# A nanobody against ribosomal protein eS17

How do you grip a small helical surface where greasy side chains lie right beside lysines and glutamates? A binder has to cover the nonpolar patches while offering partners to the polar groups it takes away from water. That is the problem posed by our target, small ribosomal subunit protein eS17 from Pyrococcus furiosus.

Here is the target: MGKIRQGFIKRVARELVNKYPNEFTTDFEHNKKKVQELTNVTSKKIRNRIAGYVTKLVRMKMEGKIL

And here is the starting nanobody: QVQLVESGGGMVQPGGSLRLSCAASGFTFSHSWMSWVRRAPGKGPEWVSTISSSGGYIYYADSVKGRFTISRDNAKNTLYLQMNSLKPEDTALYYCAREMLDVYYGTTIAHWGQGTQVTVSS

Structure prediction before any mutation:
């Protein structure tokens, strides 16, 4: 497993939101559990970073700032 | 430990019905996308159906659409497949599968159970 790049977290988060419609919300703790259950991520740190960006993406979608 | 235990298979004649069940443990079933996959003798795996965590999204292979119904009971951690109008070509080992995204390769992977045999013969 290589170094974690800034783009890796964002790419995975975008793929999750697109692949699993309506599974994610604006609630970080909910999204943290969803990332754990819908992916093979093993690192809590990586999981939390993905969930954080997923939460941000969902909030932005709800505000109409992104598609 | 993830465990998926399929049951409900058996022998039926063409046109018959069976209901498959899959008991899930070792993960949060209510947060997972679940699928049925089958393997006919001498063939590779064939996707049958997928259901989202809440049941709000349901997908079927063309070969089973209209005849099979996937469902889930999140309170019982159980996945179901109602199979009606069974045909000889539905003969296969049926697996319950928990779907996940491989974050490193971007592909879909699954945990599978041991399978339950369905045999449809004249």
């Amino acid at each position: 497993m290589g170094k974690i790049r800034q783009g890796f977290i964002k790419r995975v988060a975008r793929e999750l939101v697109n692949k699993y419609p309506n599974e994610f919300t604006t609630d970080f703790e909910h999204n943290k559990k969803k990332v754990q259950e819908l992916t093979n991520v093993t690192s809590k740190k990586i999981r939390n970073r993905i969930a954080g960006y997923v939460t941000k993406l969902v909030r932005m979608k709800m505000e109409g700032k992104i598609l | 430990q993830v465990q998926l235990v399929e049951s409900g298979g058996g022998m039926v004649q063409p046109g018959g019905s069976l209901r498959l069940s899959c008991a899930a443990s070792g993960f949060t079933f209510s947060h997972s996308w679940m699928s049925w996959v089958r393997r006919a003798p001498g063939k590779g795996p064939e996707w049958v159906s997928t259901i989202s965590s809440s049941g709000g999204y349901i997908y079927y292979a063309d070969s089973v659409k209209g005849r099979f119904t996937i469902s889930r009971d999140n309170a019982k951690n159980t996945l179901y497949l109602q199979m009606n109008s069974l045909k000889p070509e539905d003969t296969a080992l049926y697996y319950c599968a928990r779907e996940m995204l491989d974050v490193y390769y971007g592909t879909t992977i699954a945990h599978w159970g041991q399978g339950t045999q369905v045999t449809v013969s004249s």

Every structure and binding effect I describe is computed, not measured. Numbering is sequential along each chain, with no antibody scheme. Each trial mutates the baseline, meaning the best design so far.

## Around the target's Tyr20 and Glu37

Trial 1 is W33L+T108D. The binder's Trp33, in CDR1, lies against target Tyr20, Pro21 and Glu23, hydrogen-bonding to the last, while Thr108 in CDR3 hydrogen-bonds to target Lys19. The predicted effect is a much looser hold.

Asp108 makes a salt bridge with Lys19, but Leu33 loses Pro21 and the Glu23 bond. Leucine probably cannot replace the indole's breadth and its NH donor, though either mutation could be responsible.

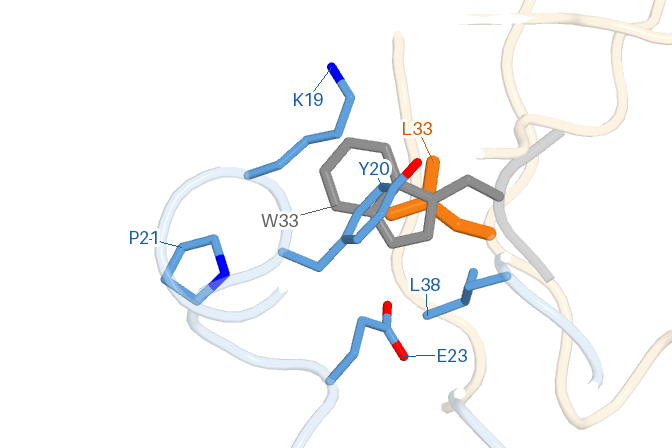
W33L, with the old side chain gray, the new one orange, and target residues including Tyr20, Pro21 and Glu23 blue. These views use one predicted model apiece and draw its polar contacts as dashes; the text goes by what most predictions agree on, which may be fewer bonds.

Trial 2 is S30E+E99H. Ser30 in CDR1 grazes target Lys34, and Glu99 in CDR3 has no lasting target contact. In this variant, predicted recognition is far poorer.

The binder cannot be placed reliably, so contacts offer no explanation. Perhaps one of these residues supports a loop's shape.

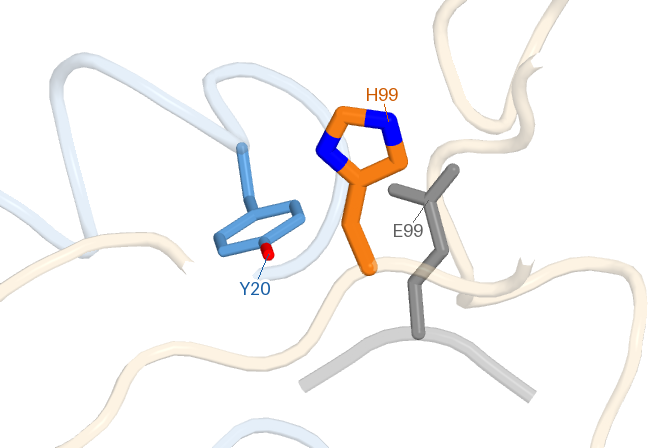
E99H, shown with target Tyr20.

Trial 3 is R98V+T108D. Arg98 in CDR3 forms a salt bridge with target Glu37 and hydrogen-bonds to its backbone, while Thr108 holds target Lys19. On this prediction, the pair would make binding much weaker.

No dependable arrangement emerges. Valine cannot reproduce arginine's polar interactions, which is a plausible cause, but Asp108 may contribute.

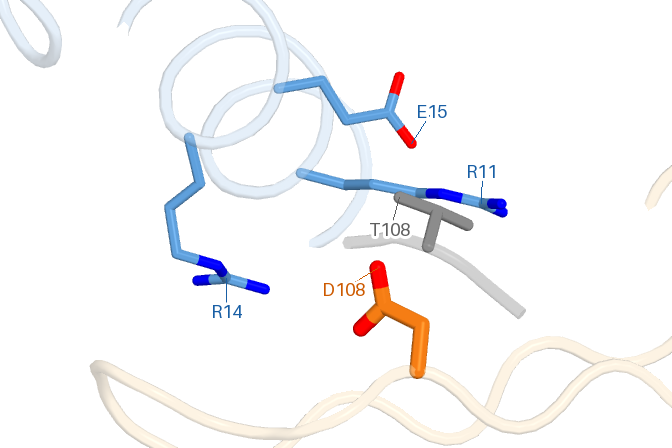
T108D, with the old binder overlaid on the new pose, near target Arg11, Arg14 and Glu15.

Trial 4 is H31F+D102N. His31 in CDR1 rests against target Lys33, Lys34 and Glu37; Asp102 in CDR3 touches and hydrogen-bonds to target Asn40. The mutations are predicted to render the binder more potent at binding, and both enter the baseline.

Phe31 keeps those neighbors and reaches target His30, while Asn102 preserves the Asn40 contacts. Remember that charged side chains have hydrocarbon stems, which may suit a phenyl ring. Removing the charge at 102 could matter too.

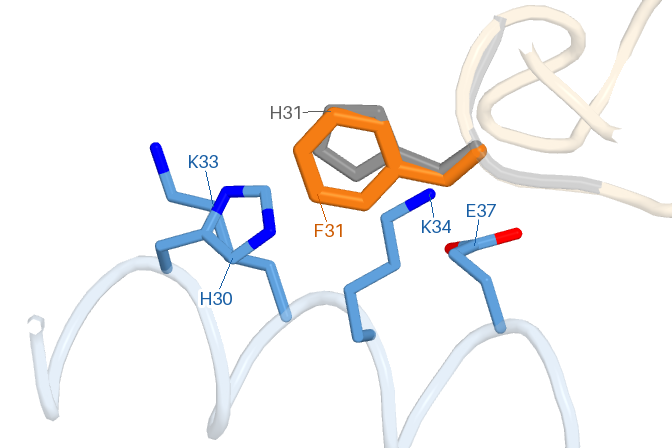
H31F among target His30, Lys33, Lys34 and Glu37.

Trial 5 is F27S+W33M, both in CDR1. Phe27 just brushes target Glu37, and Trp33 covers target Tyr20, Pro21 and Glu23. In the model, the binder appears to bind far less tightly.

Like leucine, Met33 gives up Pro21 and the Glu23 bond. Ser27 makes no stable contact, and neighboring Thr28 loses its backbone bond to target Glu37, so Phe27 may brace the loop.

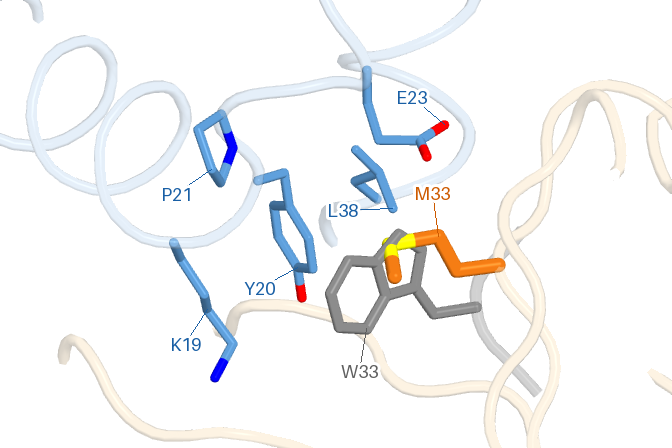
W33M beside target Tyr20, Pro21 and Glu23.

## CDR3 and the target's Glu37 to Val41 stretch

Trial 6 is L101W+V103H. The binder's Leu101 touches target Glu15 and Leu16 and pairs its backbone with those of Leu38 and Asn40. Binder Val103 nestles against target Phe8, Val12 and Thr39, with a backbone bond to Asn40. Against the baseline, the variant loses heavily on predicted affinity.

Trp101 actually reaches more of the target, adding Val12, Tyr20 and Thr39, but His103 retains only Phe8. A polar ring may fit this greasy patch poorly, or the tryptophan may displace the loop.

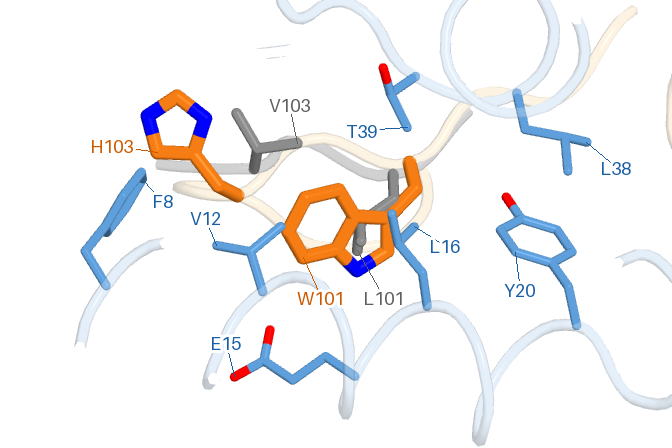
L101W+V103H with target Phe8, Val12, Leu16, Tyr20 and Thr39.

Trial 7 is F27H+M100L. Binder Phe27 skims target Glu37, and Met100 in CDR3 leans on target Leu38 and Thr39. The computed hold on the target is far looser.

Both replacements keep their predecessors' contacts, yet binder Thr28 loses its hydrogen bonds to Glu37. That again suggests a supporting role for Phe27, although leucine's branching could also cost something.

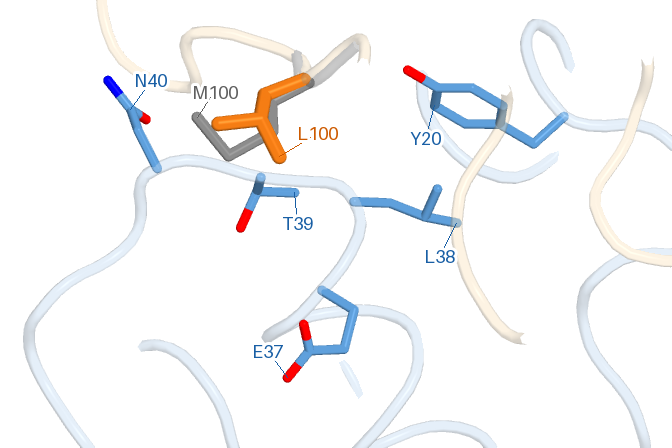
M100L near target Leu38, Thr39 and Asn40.

Trial 8 is M100R+L101I. Met100 sits on the target's Leu38 and Thr39, and Leu101 on its Glu15 and Leu16. Modelled recognition is poorer in this variant.

Arg100 adds target Glu37, Asn40 and a bond to the Thr39 backbone. Ile101 keeps the backbone pairing but moves to target Lys19 and Tyr20, and binder Thr108 loses its Lys19 bond. Leaving Leu16 may outweigh what arginine adds.

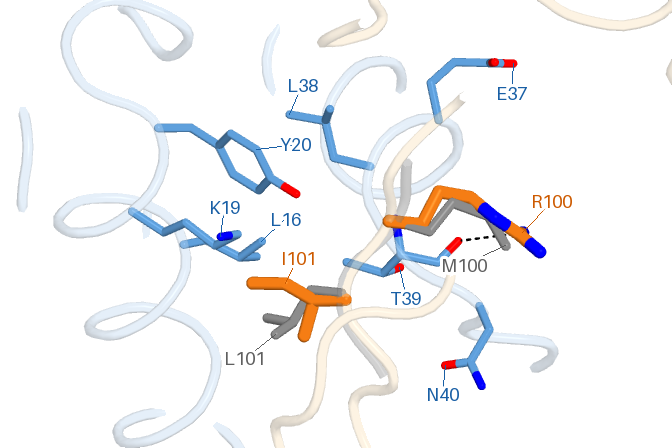
M100R+L101I with target Leu16, Lys19, Tyr20 and Glu37 through Asn40.

Trial 9 is T28G+R98H. Thr28 in CDR1 hydrogen-bonds to target Glu37 through side chain and backbone, and Arg98 pairs with the same glutamate's charge. Binding is predicted to become much weaker.

The complex has no trustworthy geometry. Glycine lacks a hydroxyl, and histidine is short and mostly neutral, so Glu37 probably loses its partners.

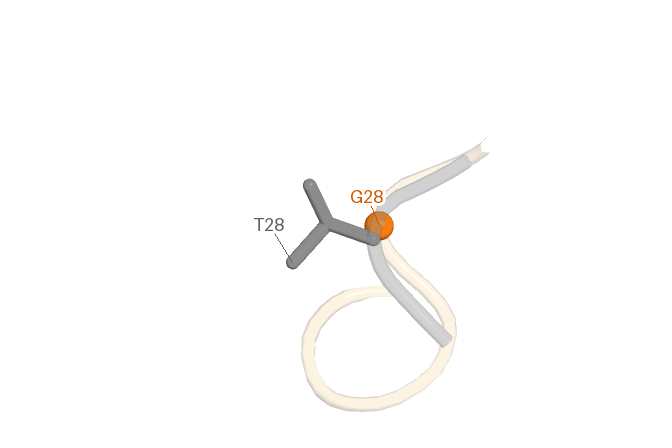
T28G, with the old binder overlaid on the new pose and no target residue near enough to draw.

## The patch at target Phe8 and Val12

Trial 10 is V103L+T108D. Val103 contacts target Phe8, Val12 and Thr39, and Thr108 bonds to target Lys19. This pair renders the modelled binder far less potent at binding.

Leu103 gains target Val41 but leaves Phe8, as does binder Tyr104. Asp108 again forms its salt bridge. Uncovering Phe8 could be the cost, though Asp108 keeps turning up in poor variants.

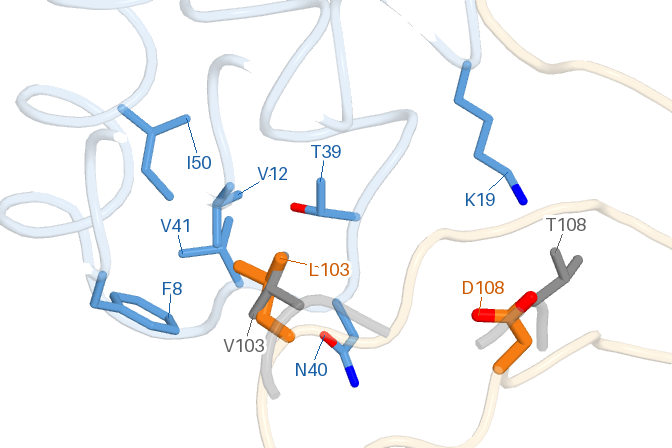
V103L+T108D with target Phe8, Val12, Lys19 and Val41.

Trial 11 is G56A+V103I. Gly56 in CDR2 has no regular partner on the target, and Val103 occupies the patch we just saw. The binder appears, by prediction, to bind slightly more tightly, so this becomes the baseline.

Ile103 reaches target Val41 while keeping Phe8, and adds a backbone bond to target Arg11. Isoleucine keeps valine's branching with an extra carbon, which may fill the space better. Ala56 stays out of contact, but could act indirectly.

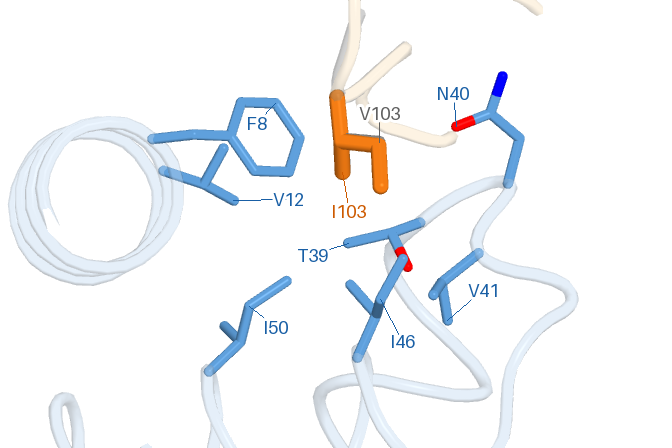
V103I among target Phe8, Val12, Thr39 and Val41.

Trial 12 is L101F+I103V. Leu101 meets target Glu15 and Leu16, while Ile103 spans target Phe8, Val12, Thr39 and Val41. The variant loses narrowly to the baseline on expected affinity.

Phe101 adds target Lys19 and Tyr20, but binder Val103 and Tyr104 both miss Phe8, and the Arg11 bond goes. The larger ring apparently does not make up for that.

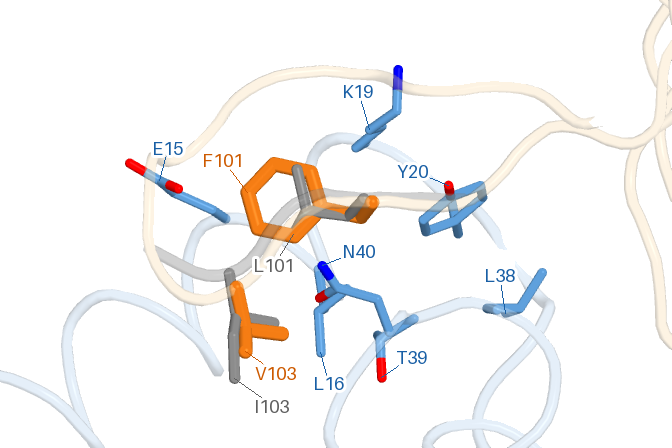
L101F+I103V with target Glu15, Leu16, Lys19, Tyr20 and Thr39.

## The target's loops at Asn22 and Asn40

Trial 13 is Y57N+I109E. Tyr57 in CDR2 lies over target Pro21 and Asn22, hydrogen-bonding to the latter, and Ile109 in CDR3 touches target Asn40. The predicted hold is slightly tighter, and we carry both mutations forward.

Asn57 keeps only the hydrogen bond, Glu109 hardly reaches Asn40, and binder Leu101 gains a backbone bond to target Tyr20. These contacts do not clearly explain the gain; polar residues may simply suit the interface's edges.

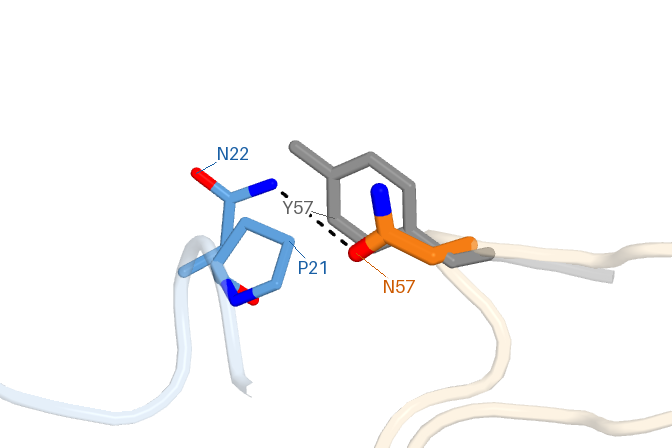
Y57N beside target Pro21 and Asn22.

Trial 14 applies M100R+L101I to this baseline, where Met100 still meets target Leu38 and Thr39, and Leu101 target Glu15, Leu16 and Tyr20. Predicted recognition is poorer.

Arg100 bonds to the Thr39 backbone, Ile101 shifts to target Lys19 and Tyr20, and the hydrogen bonds to both of those disappear. The repeat suggests that the pair itself fits poorly.

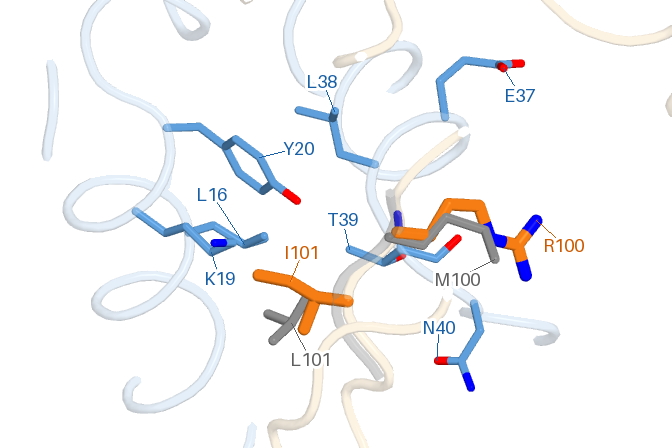
M100R+L101I near target Leu16, Lys19, Tyr20 and Thr39.

Trial 15 is W33F+N102T. Trp33 covers the target's Tyr20, Pro21 and Glu23, and Asn102 hydrogen-bonds to its Asn40. On this prediction, binding would be far weaker.

There is no reliable pose to inspect. Phenylalanine, like leucine and methionine, is smaller than tryptophan and has no donor for Glu23, which may matter, although Thr102 could share the blame.

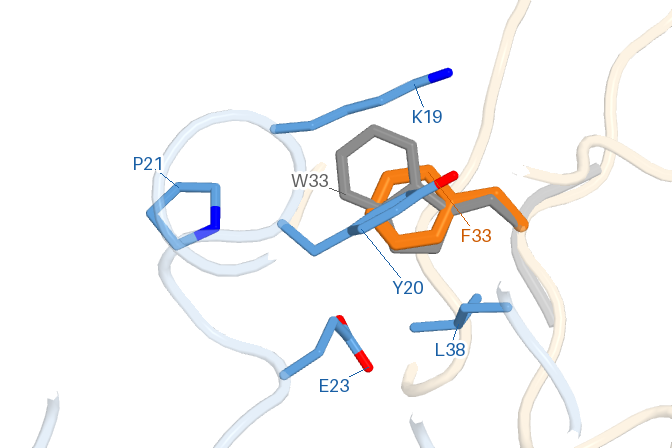
W33F with target Tyr20, Pro21 and Glu23.

Trial 16 is F31S+S53Y. Phe31 lies along target His30, Lys33, Lys34 and Glu37, and Ser53 in CDR2 hydrogen-bonds to target Glu23 and Lys34. The modelled binder appears to bind much less tightly.

Its placement becomes uncertain. Plausibly, serine leaves the helix uncovered while tyrosine crowds a small polar site.

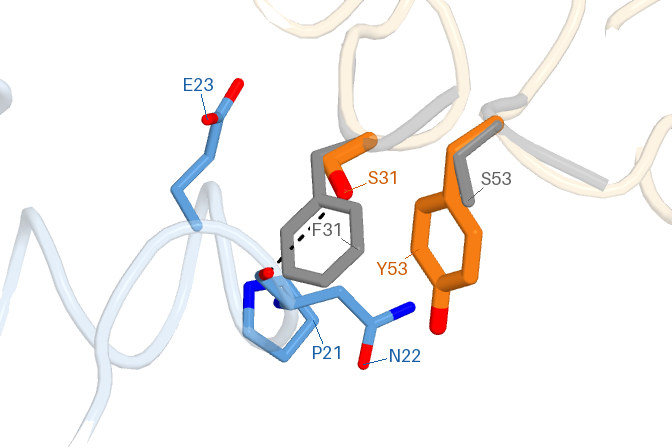
F31S+S53Y, with the old binder overlaid on the new pose, near target Pro21, Asn22 and Glu23.

## The whole interface

The best design comes from trial 13. It carries H31F+G56A+Y57N+D102N+V103I+I109E, has a confidently modelled interface, and is predicted to bind far better than the start.

Its sequence is: QVQLVESGGGMVQPGGSLRLSCAASGFTFSFSWMSWVRRAPGKGPEWVSTISSSGANIYYADSVKGRFTISRDNAKNTLYLQMNSLKPEDTALYYCAREMLNIYYGTTEAHWGQGTQVTVSS

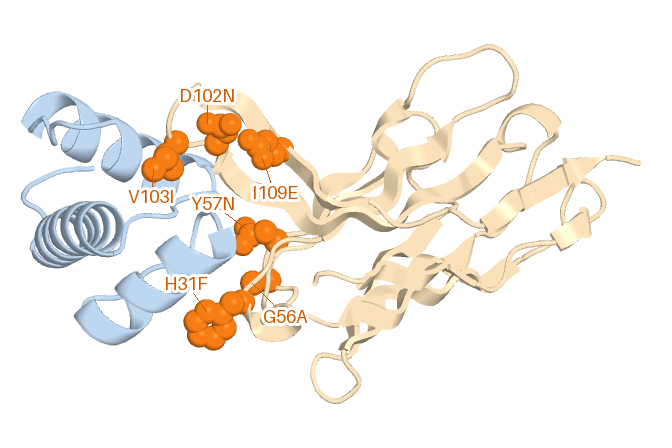
The final complex, with the target pale blue, the binder pale orange, and side chains that differ from the start as orange spheres.

So what does this target want? The mutations came in pairs, so each position's preference is an inference. In the binder's CDR3, the predictions favor medium-sized hydrophobic side chains: Met100, Leu101 against target Leu16, and Ile103 joining Tyr104 on target Phe8, with the loop's backbone bonded to target Leu38 and Asn40.

Around that core, they favor aromatic rings at binder positions 31 and 33, specifically tryptophan at 33. They also favor matched polar partners: Thr28 and Arg98 for target Glu37, a small Ser53 for target Glu23 and Lys34, Asn57 for target Asn22, Asn102 for target Asn40, and Thr108 for target Lys19.

They discourage replacing binder Phe27, Trp33 or Arg98, putting aspartate at 108, and uncovering target Phe8. In these predictions, an extra contact or salt bridge does not by itself make a tighter binder.